Nanobody mutations against a bacterial LuxR family transcriptional regulator

The target is a bacterial LuxR family transcriptional regulator, with this sequence: MGQIFKLTNREYQVLELLSKGLKDFDIALCLQIELETVKSHNKNVFRKLNVRNRAEAVLYCINNMPFKNEE

The starting nanobody, numbered sequentially along the chain, is: QVQLQESGGGLVQAGGSLRLSCAASGTTVSDYDPGWYRQAPGKEREFVATILPGGSIIYADSVKGRFTISRDNAKNTVYLQMNSLKPEDTAVYYCAVSSDDDDDERYWGQGTQVTVSS

Predicted starting complex, target first:
Amino acid sequence: MGQIFKLTNREYQVLELLSKGLKDFDIALCLQIELETVKSHNKNVFRKLNVRNRAEAVLYCINNMPFKNEE
Amino acid sequence: QVQLQESGGGLVQAGGSLRLSCAASGTTVSDYDPGWYRQAPGKEREFVATILPGGSIIYADSVKGRFTISRDNAKNTVYLQMNSLKPEDTAVYYCAVSSDDDDDERYWGQGTQVTVSS
């Protein structure tokens, strides 16, 4: 499960925002990239973290606390 | 039909404040995730703030601490309080609502102009 090191910088940014609860459209606007690019990053993030969906990705972040420096 | 109407924009000096309103009709604002967005001339539309399911709020880093999103369900209205305004905040501000995590459908207001003079 410790595969977060395999995320690209962009994938890491997407994971951080989705773990806060932002929707893909809002993530796209935050990062100034296309919505389809965000959806592609999601697929890669889920695969690299060995999770099936957004809910499991959020649970991964809760259990591993990769963003604990932000409130 | 969901309809959103922004108001409260205008011209203000740097350091000033404005409060934007977004009145919703054809839906109940509490049934959607409301948000504020903005677009400066020649730039892409950008995220400003949203209220998530459960009531948590997310702000863009550029406005955090200066802007406050809120809603009044009795008035079916979403607000954006903008304090300590900077010339960089000059843009057309849009409210929008979306229905769930798969947000391919989003309903937009027509926008209200905010101009911050130095």

Every structure and binding outcome described here is computed rather than measured.

1. How do D100W and R106K, both in the nanobody's CDR3, compare with the starting design? The variant ranks lower. Originally, the D100 backbone hydrogen-bonds to target K23, while R106 rests against target F25 and forms a salt bridge with target D26. Lysine keeps the charge but lacks arginine's flat guanidinium group, which may matter beside an aromatic ring. The variant has no reliable pose, and the mutations' effects cannot be separated.

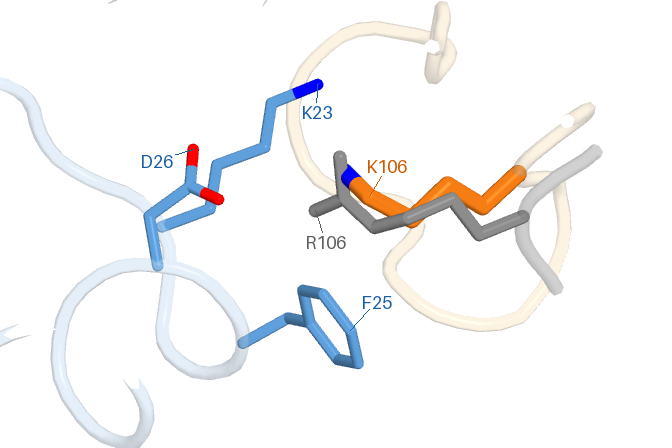
R106K near target K23, F25 and D26, with the old side chain gray, the new one orange and target residues blue. The close-ups each come from a single predicted structure, whose polar contacts are dashed; the text counts only contacts that most of the models share.

2. What happens with D100E and R106W at the same positions? Computed binding goes down sharply, and the binding geometry is uncertain. Glutamate preserves the charge of D100, whereas tryptophan cannot reproduce the R106 salt bridge to target D26. That makes R106W the likelier cause, though neither mutation is tested alone.

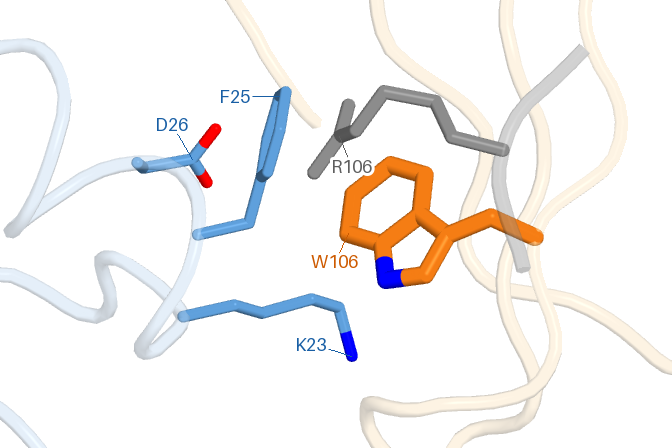
R106W beside target K23, F25 and D26.

3. What does T50R do in CDR2? It brings a large predicted loss. T50 only grazes target L22 and D26. Arginine might seem a good partner for that aspartate, but no dependable complex emerges. The position may have too little room for a long, charged side chain.

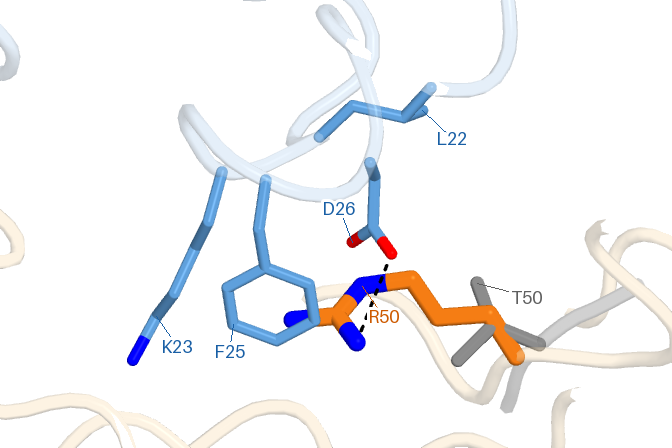
T50R with target L22, K23, F25 and D26.

4. How does T50P in CDR2 fare with S99E in CDR3? The pair ranks far worse, without a trustworthy pose. T50 lies at the fringe of target L22 and D26, and S99 just brushes target K23. Proline removes a backbone hydrogen-bond donor and could distort the strand at position 50, although S99E may also contribute.

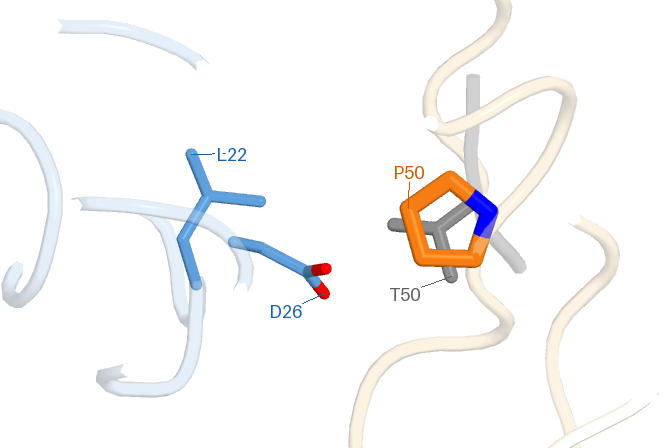
T50P alongside target L22 and D26.

5. What follows from L52Q in CDR2 and D104Y in CDR3? This combination is predicted to be damaging. L52 sits against target G21, while D104 makes only glancing contact with target L35. Glycine exposes its backbone to close packing, which may suit leucine better than polar glutamine. With no clear pose and a bulky tyrosine added too, the cause stays open.

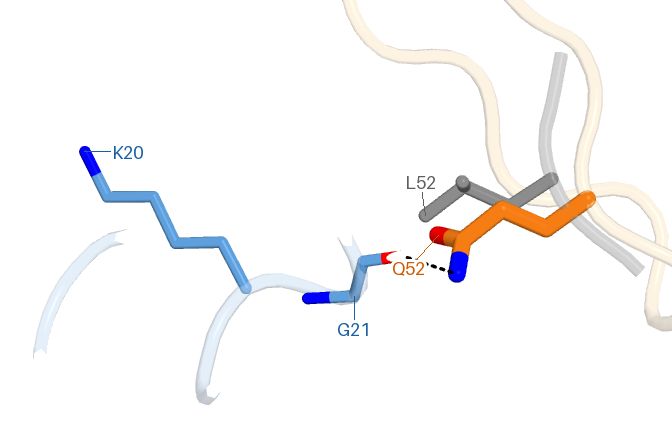
L52Q near target K20 and G21.

6. Where does a variant with I58L in CDR2 and D103T in CDR3 rank? It ranks lower than the start. I58 lies against target K20 and L22, and D103 hydrogen-bonds to the backbone of target F25. Leucine branches differently and threonine is an uncharged, weaker acceptor, so either could disturb the fit. The model cannot place this variant with confidence.

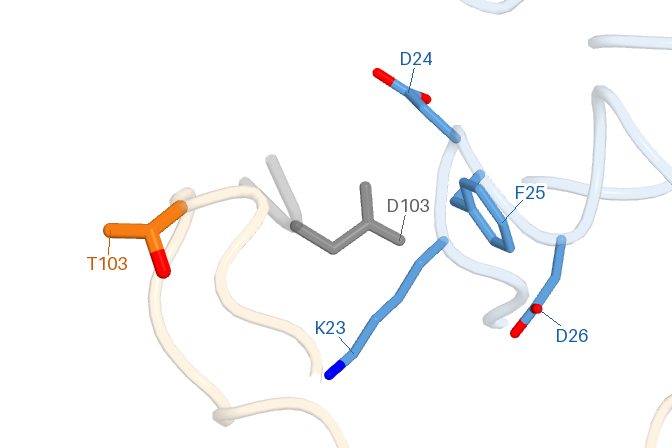
D103T with target K23, D24, F25 and D26, the variant overlaid on the earlier design's pose.

7. What is the effect of D33N in CDR1 together with R106K in CDR3? Computed binding goes down. D33 packs against target K23 and forms a salt bridge with it, which neutral asparagine cannot do. R106K again alters the side chain that meets target F25 and D26. Both are plausible causes, and the uncertain pose does not distinguish them.

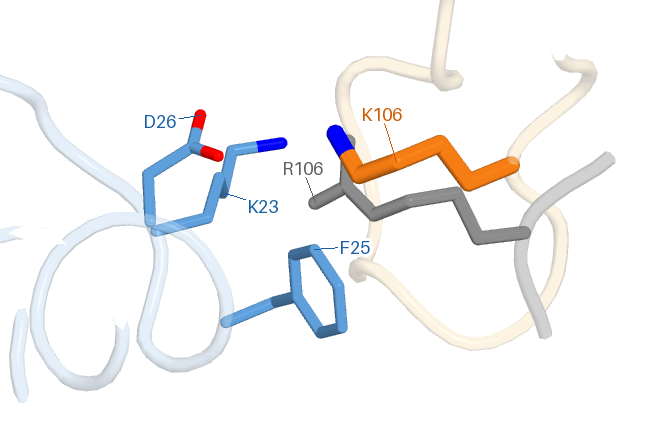
R106K shown with target K23, F25 and D26.

8. How does Y32R in CDR1 perform? It ranks higher and becomes the current lead. Neither tyrosine nor arginine holds a steady contact with the target, so the effect is probably indirect. Elsewhere, nanobody Y37 gains packing against target F25, and nanobody D104 hydrogen-bonds to the F25 backbone while approaching the like-charged target D24. Nanobody S98 loses its hydrogen bond to target K23.

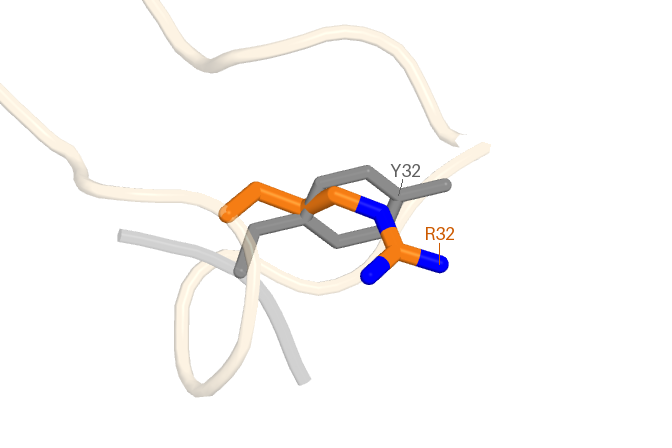
Y32R, with no target residue close enough to draw.

9. What do S98T and S99D in CDR3 do to the current lead? They give a predicted gain, and both join Y32R in the lead. Neither position touches the target consistently, before or after. The packing of nanobody Y37 on target F25 and the hydrogen bond from nanobody D104 to that residue's backbone actually disappear, so contacts do not explain the result.

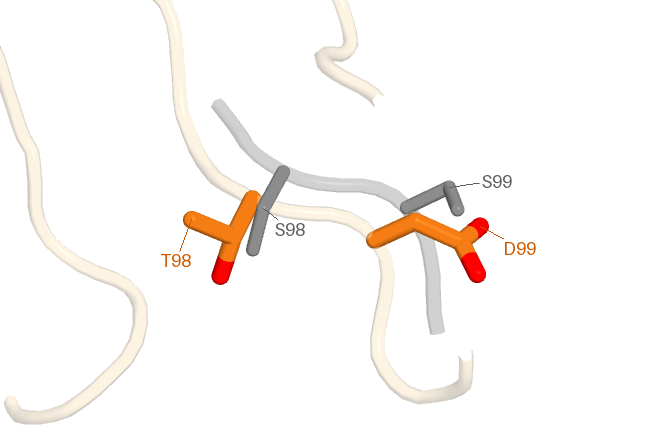
S98T and S99D, with no target residue near enough to show.

10. What comes of adding P34T in CDR1 and D100E in CDR3? The variant ranks better and takes over as the current lead, keeping the earlier gains. Position 100 has no steady target contact in this background, with either side chain, and neither does position 34. A change in loop shape is possible, but the contacts offer no explanation and neither mutation can claim the credit.

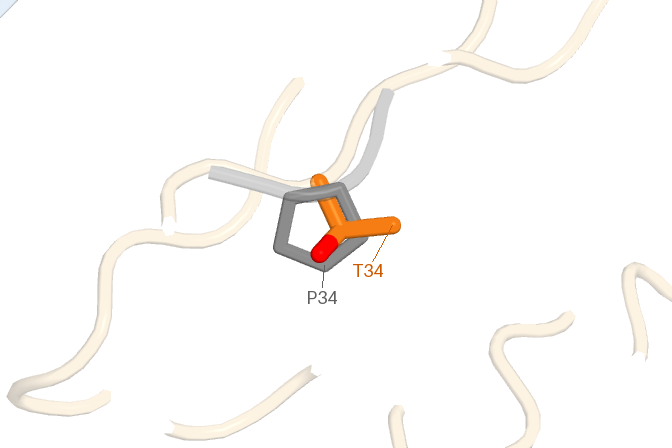
P34T, with no target residue within drawing range.

11. How do D33Y in CDR1 and L52F in CDR2 affect this lead? The predicted loss is large, and no convincing pose remains. D33 pairs with target K23, despite lying near the like-charged target D26, and L52 packs against target G21. Tyrosine gives up the salt bridge, and the new rings may crowd these neighboring sites.

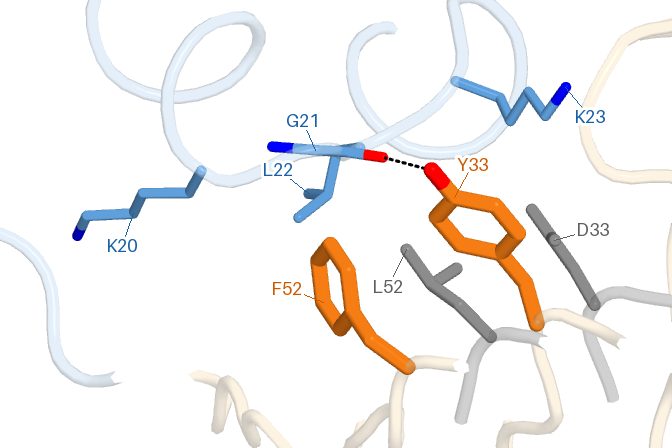
L52F and D33Y with target K20, G21, L22 and K23.

12. What about L52E alone in CDR2? It ranks worse than the current lead. Where leucine packs against target G21, glutamate only skims G21 and K23, forming no salt bridge. Nanobody I58 picks up contact with G21, nanobody F47 loses its packing on target L29, and nanobody D33 is no longer close to target D26. Nonpolar packing seems more useful here than a negative charge.

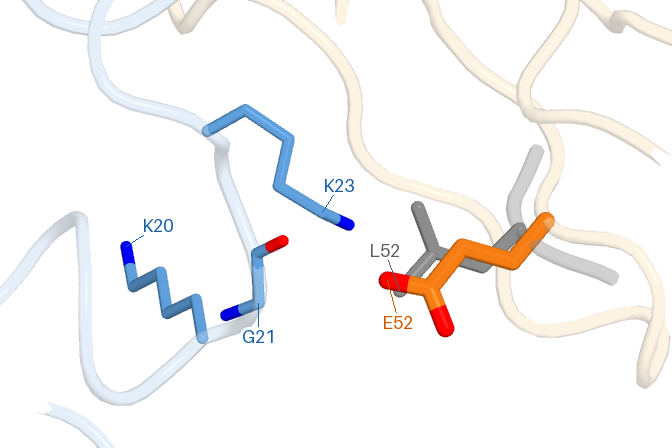
L52E beside target K20, G21 and K23.

13. What results from D103S and R106N in CDR3? Computed binding falls steeply, leaving the pose unresolved. In the current lead, D103 rests against target K23, while R106 still packs on target F25 and pairs with target D26. Both replacements are shorter and neutral, so lost reach and charge are reasonable explanations, though their shares are unknown.

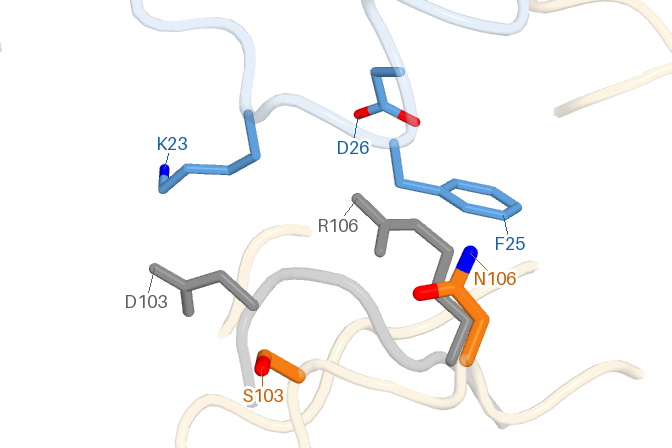
D103S and R106N with target K23, F25 and D26, the variant superimposed on the earlier design's pose.

14. How does CDR2 respond to T50D and I58T? The variant ranks far lower and has no reliable placement. T50 lightly touches target L22 and D26, so aspartate could put like charges together. Threonine at 58 also offers less nonpolar surface than isoleucine to target K20 and L22. Either or both may be responsible.

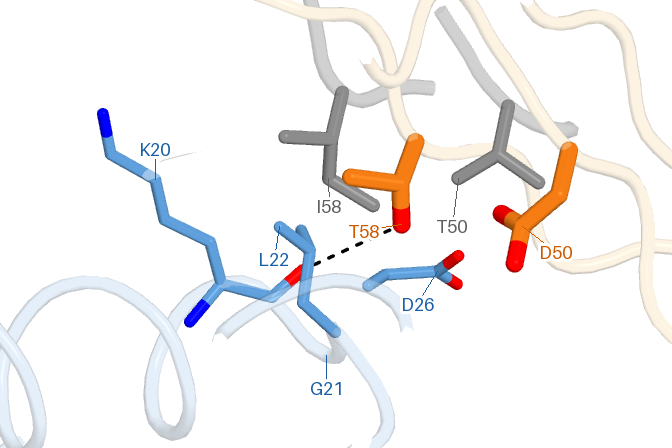
I58T and T50D near target K20, G21, L22 and D26.

15. What does L52T do by itself in CDR2? It gives a predicted loss. Leucine's packing against target G21 vanishes, and the shorter threonine finds no steady contact. Taken with L52E, this suggests that the position needs both reach and a nonpolar tip.

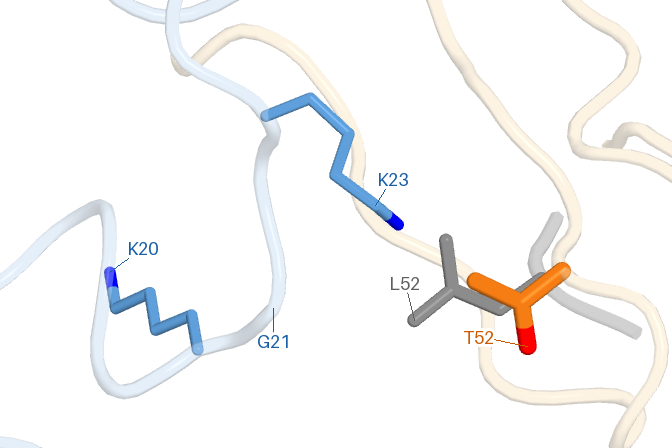
L52T with target K20, G21 and K23.

16. How does T50R in CDR2 combine with R106N in CDR3? The pair is predicted to be highly damaging, and its pose is uncertain. Arginine replaces a small residue at the edge of target L22 and D26, while asparagine removes the R106 salt bridge to D26 and probably its packing on target F25. T50R alone causes a large loss in the starting design, so the contribution of R106N is unclear.

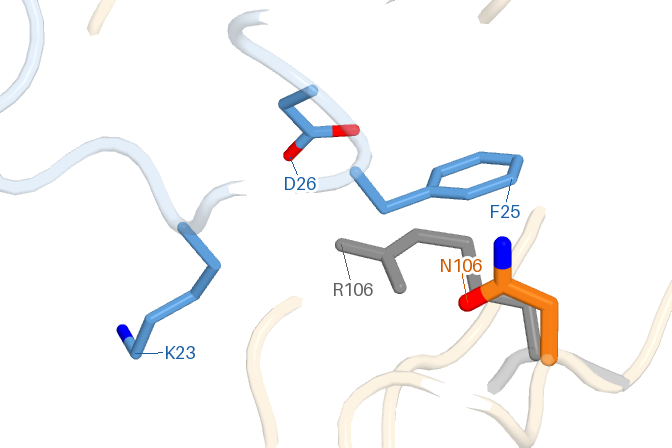
R106N with target K23, F25 and D26, the variant laid over the earlier design's pose.

17. What is the effect of D33N alone in CDR1? It ranks far worse than the current lead. Asparagine still packs against target K23, but the salt bridge is gone. Nanobody K64 also ceases to lie near the like-charged target K20. Because asparagine is almost the same size as aspartate, the negative charge appears to be what matters, even with target D26 nearby.

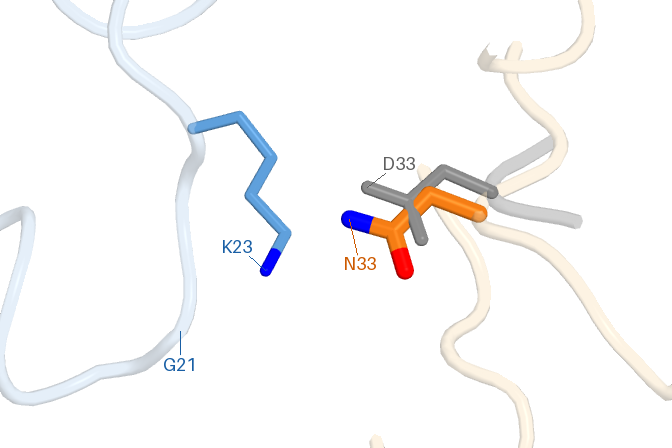
D33N next to target G21 and K23.

The best design overall is the lead from variant 10, carrying Y32R, P34T, S98T, S99D and D100E. It ranks far higher than the start and has a confidently predicted interface. Its sequence is: QVQLQESGGGLVQAGGSLRLSCAASGTTVSDRDTGWYRQAPGKEREFVATILPGGSIIYADSVKGRFTISRDNAKNTVYLQMNSLKPEDTAVYYCAVTDEDDDDERYWGQGTQVTVSS

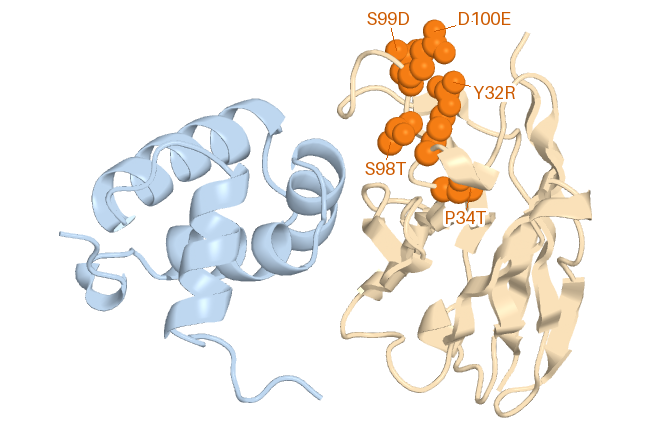
The whole final complex, with the target pale blue, the nanobody pale orange and side chains that differ from the start as orange spheres.

Against this target, the predictions favor a negative charge at nanobody position 33 for target K23, and leucine at 52 to cover target G21. They also favor keeping I58 against target K20 and L22, D103 against K23, and R106 against F25 and D26, though these are only ever changed alongside other mutations.

The nanobody's framework supplies aromatic side chains. F47 packs on target L22, D26, L29 and C30, Y37 packs on D26 and L29 and hydrogen-bonds to D26, and W108 meets F25. The backbone of nanobody R45 hydrogen-bonds to target Q32. In the final model, nanobody D104 hydrogen-bonds to the target F25 backbone, packs on L35 and forms a salt bridge with K39.

The predictions argue against neutralizing D33, putting a polar or charged residue at 52, or replacing the small T50 with arginine. Variants with proline or aspartate at 50 also rank far lower. The predicted gains all come from CDR1 and CDR3 positions without steady target contact, so the favored approach is to preserve the contacting side chains and vary the loop residues around them.